# Editing a minibinder against an archaeal nucleotide-binding protein

The target was a nucleotide-binding protein from Nitrososphaerota.

Target sequence: MATREDFSRAAESGKVLAARCPKCSALHLAMTRFCPACGSRGLVAEEVEGRGTVATYTIITVAPEGFEGHTPYAWVVMAIDGTPLRVSGFMAGVASPADLPVGTRVRVAGHDERGVLIERS

Starting binder: GYHFPFKKSKISTGKAYFVDEDGNEYPDLEMTFLEFEDDDGEIYYAAELTDKDGNIWVQNMSFGQAEIVKKDDDDYALYFFN

In silico complex, binder last:
Amino acid sequence: MATREDFSRAAESGKVLAARCPKCSALHLAMTRFCPACGSRGLVAEEVEGRGTVATYTIITVAPEGFEGHTPYAWVVMAIDGTPLRVSGFMAGVASPADLPVGTRVRVAGHDERGVLIERS
Amino acid sequence: GYHFPFKKSKISTGKAYFVDEDGNEYPDLEMTFLEFEDDDGEIYYAAELTDKDGNIWVQNMSFGQAEIVKKDDDDYALYFFN
Repeated sequence: MATREDFSRAAESGKVLAARCPKCSALHLAMTRFCPACGSRGLVAEEVEGRGTVATYTIITVAPEGFEGHTPYAWVVMAIDGTPLRVSGFMAGVASPADLPVGTRVRVAGHDERGVLIERS
Repeated sequence: GYHFPFKKSKISTGKAYFVDEDGNEYPDLEMTFLEFEDDDGEIYYAAELTDKDGNIWVQNMSFGQAEIVKKDDDDYALYFFN
């Protein structure tokens, strides 16, 4: 079973750790214990490139406790190229929708205590 | 999808500007930041965004590995992505 540490390690290398179901071949994010499509166990770890496009996002203008930082910033949902997967993470320097149009090219750039770090490509 | 029972363990508030998949913009949302802990001690984050008309969006702010669904006013379920 993949751990949060394993997922974070992949993100530090610009990748997303996924898991492929051996029964139905569906691809999922690595922390999935059972295949959500068919219920099978024994998913096989697979790293995918952390490159893609912005699908949706939230600009944080007044940060909650524990996420103080360099506001404004965004929590971005990234659609991963060549997969049905999405990953979310933090992106600095987003003050308005004009700074980050939906569809902007982005990449996984690392990980910290907040989660995955995402940057413009 | 598969869901984990868990309890919300911390709440704080902020403000947000949400942009949906179609590019629609929702400025000036109240944000309730939610922190959840599963049975293994893993921490998950979500934001509940509310506008003045009572519309609600829940954003998974963690690794994107799970969907957080509001089941009741103070009760949420964690579903791993399908």

Every structure and binding change here was predicted by a computer model, not measured.

## 1. K15R

As long as K15R was included, the binder was predicted to track the baseline, our starting design, closely. Arginine, like lysine, lay against target Val62 and made backbone hydrogen bonds with target Thr61 and Val62. Backbone pairing probably cared little which long, positive side chain came along. Lysine stayed.

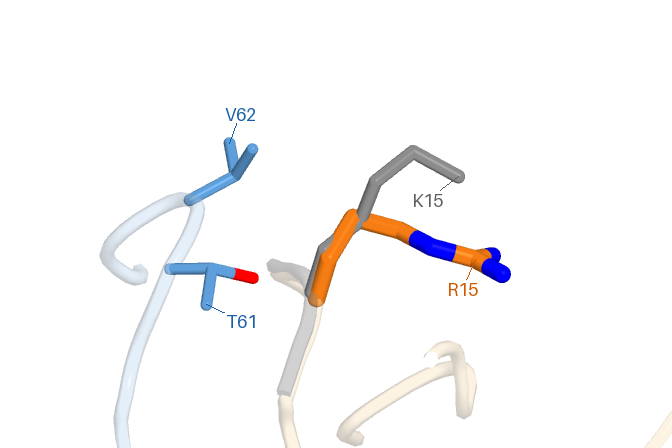
K15R beside target Thr61 and Val62, with the old side chain gray, the new one orange and target residues blue. Only one of the repeated predictions is pictured each time, with dashes for its possible hydrogen bonds; the text goes by what most predictions agree on, which may be fewer bonds.

## 2. A16L + Y17L + I43L

Honestly, the A16L + Y17L + I43L mutant looked like a step backward in the model. Binder Leu16 reached target Thr58 and Ile60, and Leu17 kept the tyrosine's contacts, but Leu43 lost the backbone hydrogen bond to target Arg4. No single edit could be blamed, and none was kept.

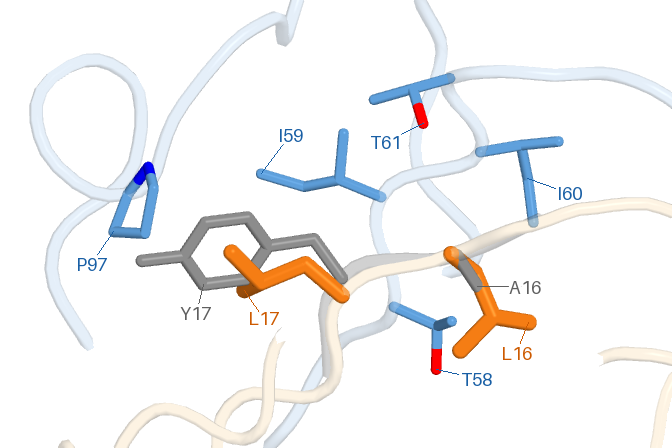
Y17L and A16L with target Thr58, Ile59, Ile60 and Pro97.

## 3. Y17R

As a result of Y17R, predicted affinity was neither gained nor lost. Arginine still paired backbones with target Ile59 and rested against target Ile59 and Pro97. Its long carbon stem presumably stood in for the ring. The baseline kept tyrosine.

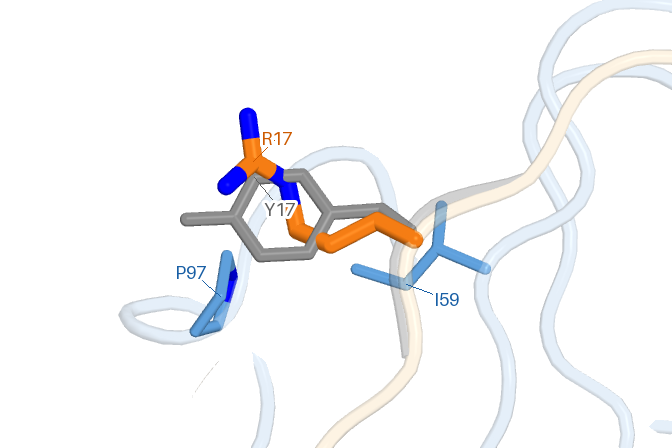
Y17R beside target Ile59 and Pro97.

## 4. K10H + S12H + V19F

With K10H + S12H + V19F in place, the binder was predicted to underperform the baseline badly. Binder Ser12 had touched target Glu65, while Val19 had hydrogen-bonded to target Thr56 and Tyr57 and nestled against Tyr57 and Pro97. The model could not place this mutant reliably, so the cause stayed unknown. We move on without these edits.

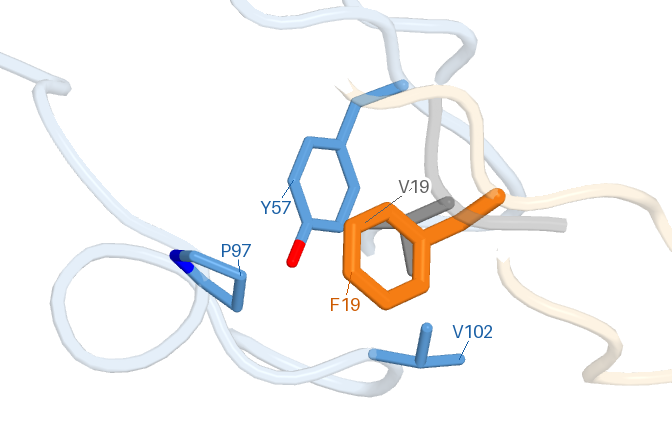
V19F with target Tyr57, Pro97 and Val102.

## 5. G14L + E42Q + F81W

As long as G14L + E42Q + F81W was included, the binder was expected to fall short of the baseline. Binder Leu14 reached target Pro64, but its neighbor Lys15 lost its backbone bonds to the target. Neutral Gln42 gave up the salt bridge to target Arg4, and Trp81 only grazed the surface. Either loss could have mattered, and the set was dropped.

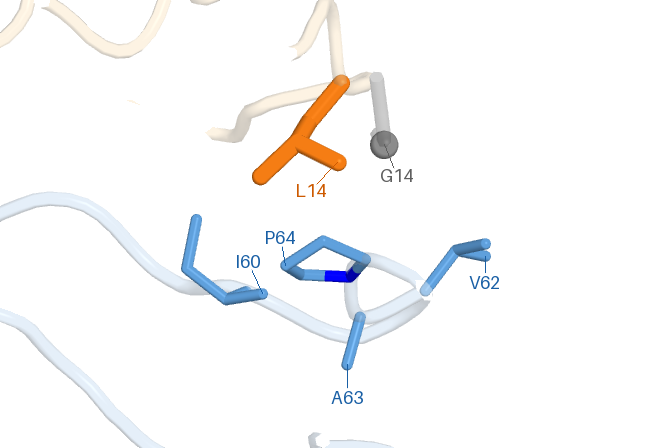
G14L near target Ile60, Val62, Ala63 and Pro64.

## 6. A66G

Honestly, the A66G mutant looked like an improvement in predicted binding. Alanine in this binder loop had made no lasting contact, whereas glycine paired backbones with target Arg86. Binder Phe18 and Ile68 also settled against the target strand spanning Thr56 to Thr58, although Ile43 lost its bond to target Arg4. Removing the methyl group probably let the loop bend or approach more closely. This became the baseline.

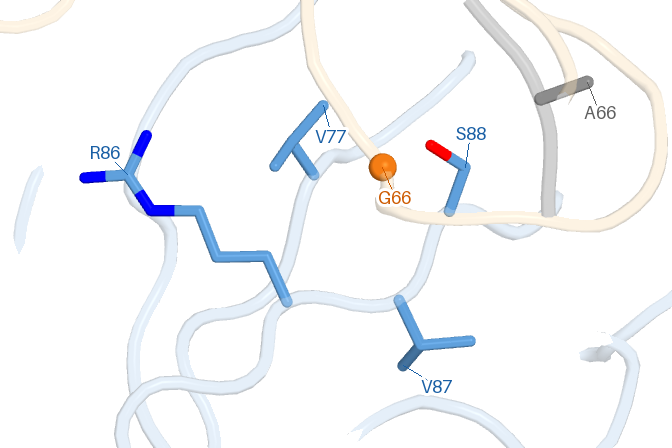
A66G near target Val77, Arg86, Val87 and Ser88, with the old binder laid onto the new pose.

## 7. M61W

As a result of M61W, computed affinity was essentially unchanged. The binder's methionine had touched only target Trp75, while tryptophan also reached target Ile60, Phe67 and Phe90. A broad ring would seem ideal for that greasy patch. But binder Ser12, Phe18 and Met31 lost contacts, perhaps cancelling the benefit, and the baseline stood.

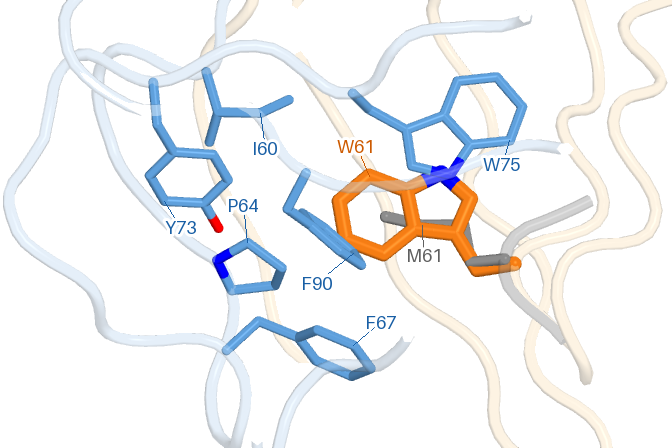
M61W among target Ile60, Phe67, Trp75 and Phe90.

## 8. Y44M + Q59K + G66S

With Y44M + Q59K + G66S in place, the binder fell far below the baseline in the model. Binder Met44 lost the tyrosine's hydrogen bond to target Arg33. Lys59 still bonded to target Thr58, but no longer to the backbone of target Trp75, and Ser66 lost the pairing with target Arg86. The hydrogen-bond losses may have added up. All were discarded.

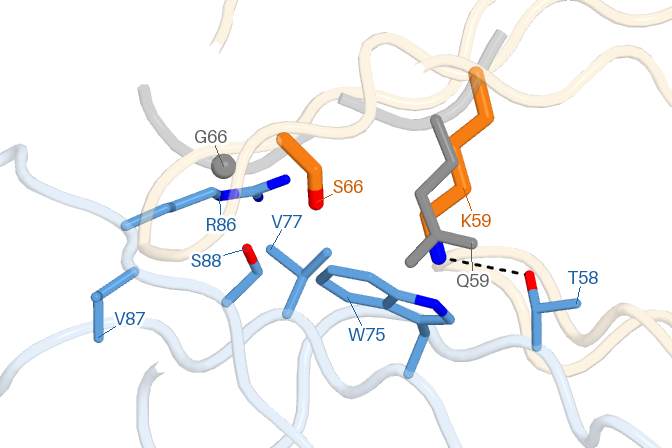
Q59K and G66S with target Thr58, Trp75, Arg86 and Ser88.

## 9. A16L + D20M + Q65E

As long as A16L + D20M + Q65E was included, the binder was predicted to trail the baseline by a wide margin. Binder Leu16 again met target Thr58 and Ile60, Glu65 met target Leu29, and Met20 remained peripheral. Placing a charge beside leucine may have been costly, but the contacts did not really explain so large a drop. Nothing was carried forward.

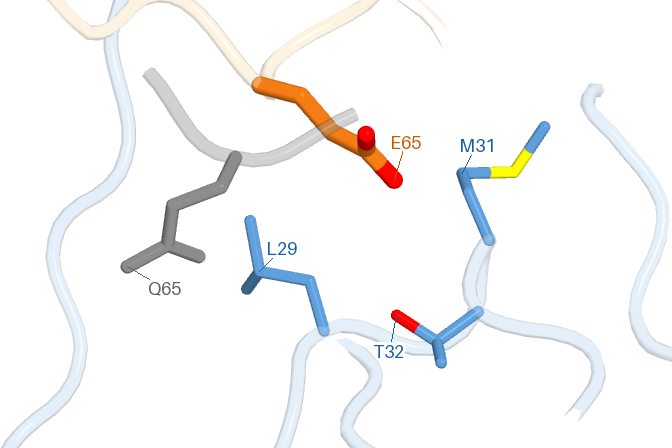
Q65E near target Leu29, Met31 and Thr32, with the old binder laid onto the new pose.

## 10. F4Y + D20W + M61W

Honestly, the F4Y + D20W + M61W mutant looked like a step forward in the predictions. Binder Trp61 covered the same hydrophobic patch as before, Trp20 leaned on target Thr56, which aspartate had only brushed, and Tyr4 stayed clear of the target. Binder Lys10 gained a salt bridge to target Glu65.

Remember, M61W alone had been neutral, so the gain apparently needed at least one companion edit. All three entered the new baseline.

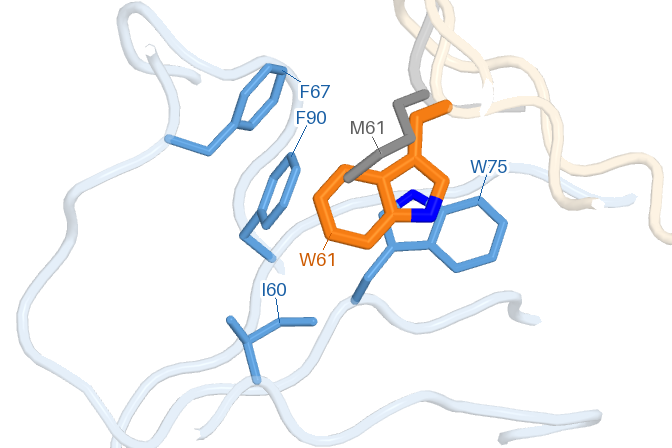
M61W against target Ile60, Phe67, Trp75 and Phe90.

## 11. F33N

As a result of F33N, a great deal of predicted affinity was lost. The binder's phenylalanine had covered target Pro64 and Phe67, but small, polar asparagine hardly reached Pro64. Binder Lys10 and Ser12 also let go of target Glu65. This single edit suggested that the ring anchored the whole target loop. Phenylalanine stayed.

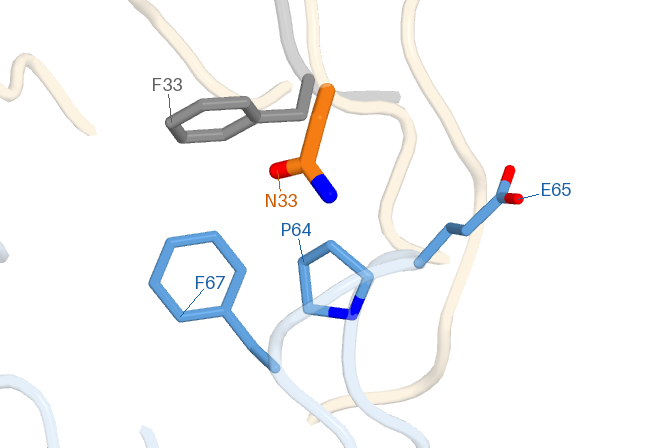
F33N beside target Pro64, Glu65 and Phe67.

## 12. K15R + Q59L + F63Y

With K15R + Q59L + F63Y in place, the binder was expected to do far worse than the baseline. Binder Leu59 could not hydrogen-bond to target Thr58, and Tyr63 bonded to the backbone of target Arg4 but left target Phe7. K15R had been harmless earlier, so suspicion fell on the other edits. None was retained.

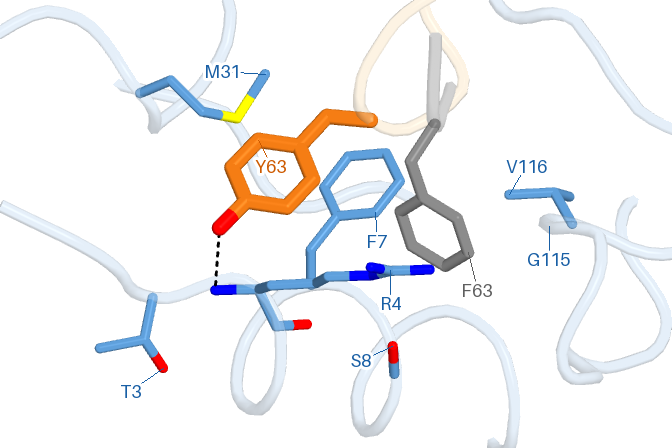
F63Y near target Arg4, Phe7 and Met31.

## 13. V19Y + F63L + I68L

As long as V19Y + F63L + I68L was included, predicted binding lagged far behind the baseline. Binder Tyr19 kept its backbone bonds but traded target Pro97 for Val102. Leu63 lost target Phe7, while Leu68 still touched target Trp75. Both mutants with a ring at position 19 had fared badly, hinting at limited room, though neither isolated it. The baseline stood.

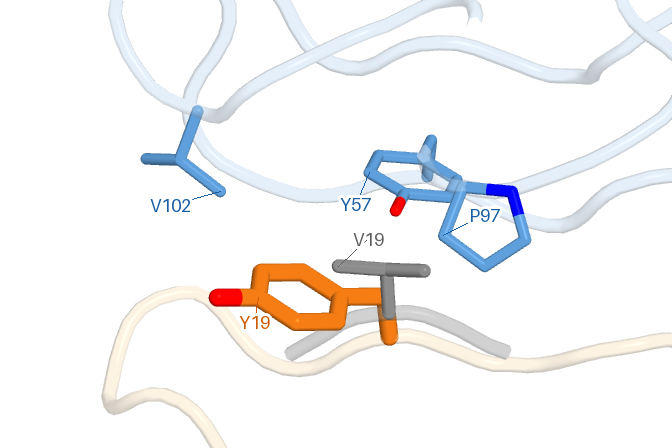
V19Y with target Tyr57, Pro97 and Val102.

## 14. I68V

Honestly, the I68V mutant looked like a wash in the model. The shorter valine still reached target Trp75, so isoleucine's extra carbon seemed dispensable. The edit was not adopted.

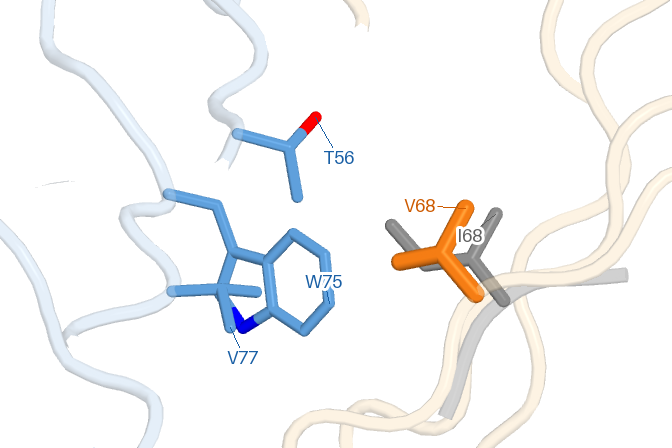
I68V near target Thr56, Trp75 and Val77.

## 15. E25D

As a result of E25D, predicted affinity hardly moved. Aspartate drew back from target Pro97, and binder Trp20 and Glu21 slipped off target Thr56. Those contacts apparently contributed little. Glutamate remained.

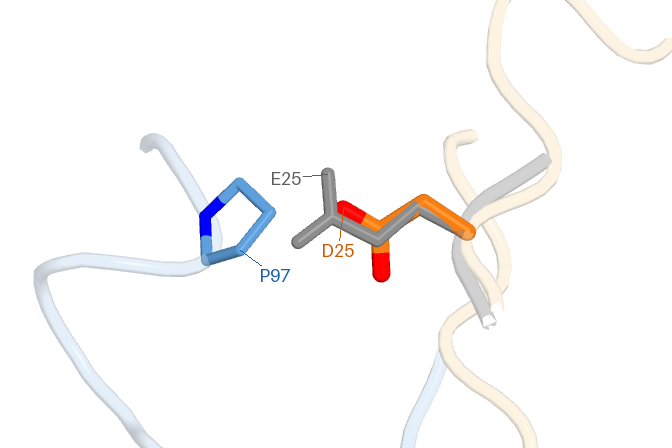
E25D beside target Pro97.

## 16. W61Y + F63Y + G64E

With W61Y + F63Y + G64E in place, the binder was predicted to underperform the baseline severely. Binder Tyr61 lost the hydrophobic patch altogether, and Glu64 touched target Met31 but gave up glycine's backbone pairing with target Ser88. Tyr63 kept target Phe7 and added contacts, including a hydrogen bond to target Arg4, evidently without compensating. The set was dropped.

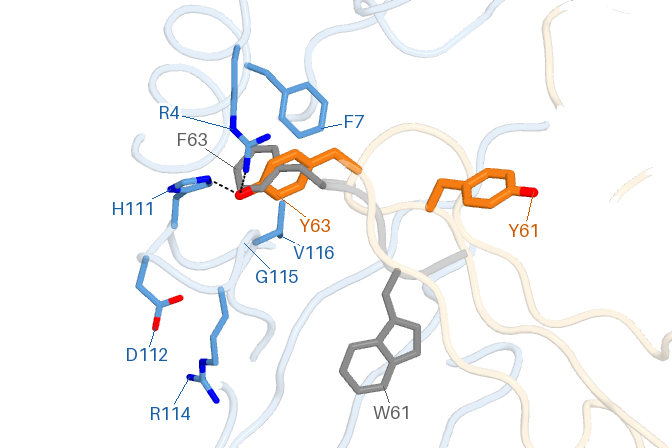
F63Y and W61Y, with target Arg4, Phe7, His111 and Gly115.

## 17. L49K + F63Y + G66R

As long as L49K + F63Y + G66R was included, the binder was expected to rank far below the baseline. Binder Lys49 reached target Thr58, and Tyr63 traded target Phe7 for Met31. Arg66 only skimmed the surface, as glycine did in this baseline, so any cost there may have come from the loop's shape. These edits were left behind.

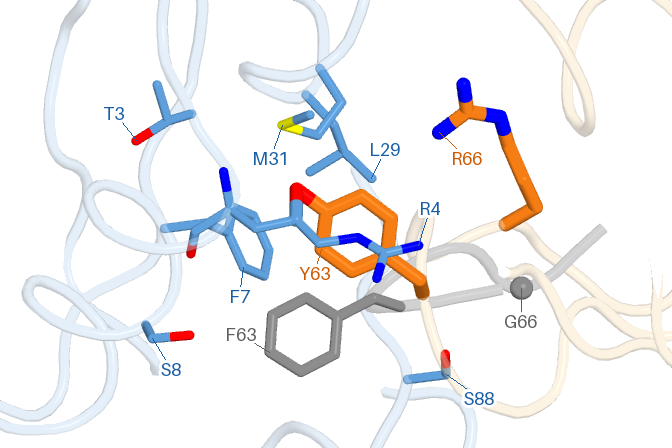
F63Y and G66R near target Arg4, Phe7, Leu29, Met31 and Ser88.

## 18. W61M + F63Y + G66A

Honestly, the W61M + F63Y + G66A mutant looked like a setback in predicted binding. Binder Met61 retained only target Trp75. Tyr63 kept target Phe7 and bonded to target His111, while Ala66 pressed against target Val77 and Arg86 through Ser88. Extra contacts had again brought no net gain, and the baseline stayed.

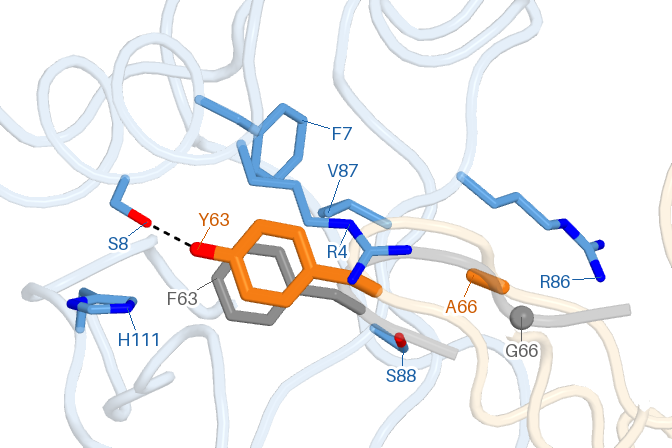
F63Y and G66A with target Arg4, Phe7, Arg86, Ser88 and His111.

## What the target wanted

The best design was mutant 10, carrying F4Y + D20W + M61W + A66G. It was predicted to bind far better than the start, with a confidently modelled interface.

Final binder: GYHYPFKKSKISTGKAYFVWEDGNEYPDLEMTFLEFEDDDGEIYYAAELTDKDGNIWVQNWSFGQGEIVKKDDDDYALYFFN

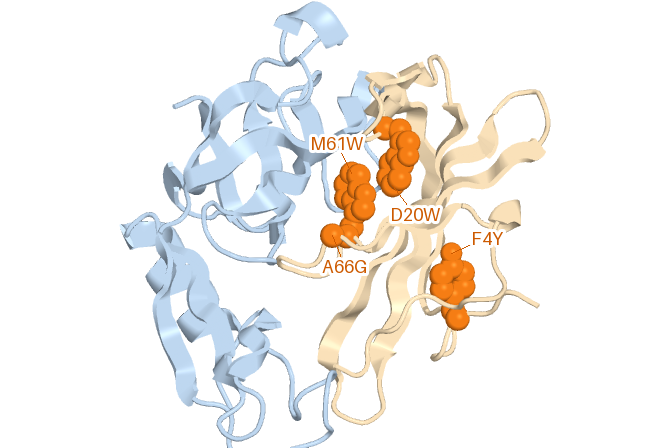
The final complex, with the target pale blue, the binder pale orange and the changed side chains as orange spheres.

So what did the predictions favor? They kept binder positions 15, 17 and 19 paired along the target's Thr56 to Val62 stretch. Arginine was tolerated at 15 or 17, while compact valine seemed safest at 19.

The clearest single-edit preferences in the binder were Phe33, covering target Pro64 and Phe67, and glycine over alanine at 66. Binder Trp61 suited the hydrophobic patch around target Trp75, though it helped only in company, and isoleucine or valine served at 68.

On weaker evidence from combined edits, the predictions favored binder Phe63 against target Arg4 and Phe7, Gly64 paired with target Ser88, and Gln59 bonded to target Thr58. Binder Lys10, Glu21, Asp40 and Glu42 complemented target Glu65, Arg86, Arg33 and Arg4, respectively.

They argued against a small polar residue at binder position 33 and, more tentatively, against rings at 19, side chains at 64 or 66, and replacing Phe63, even where the replacement touched more of the target.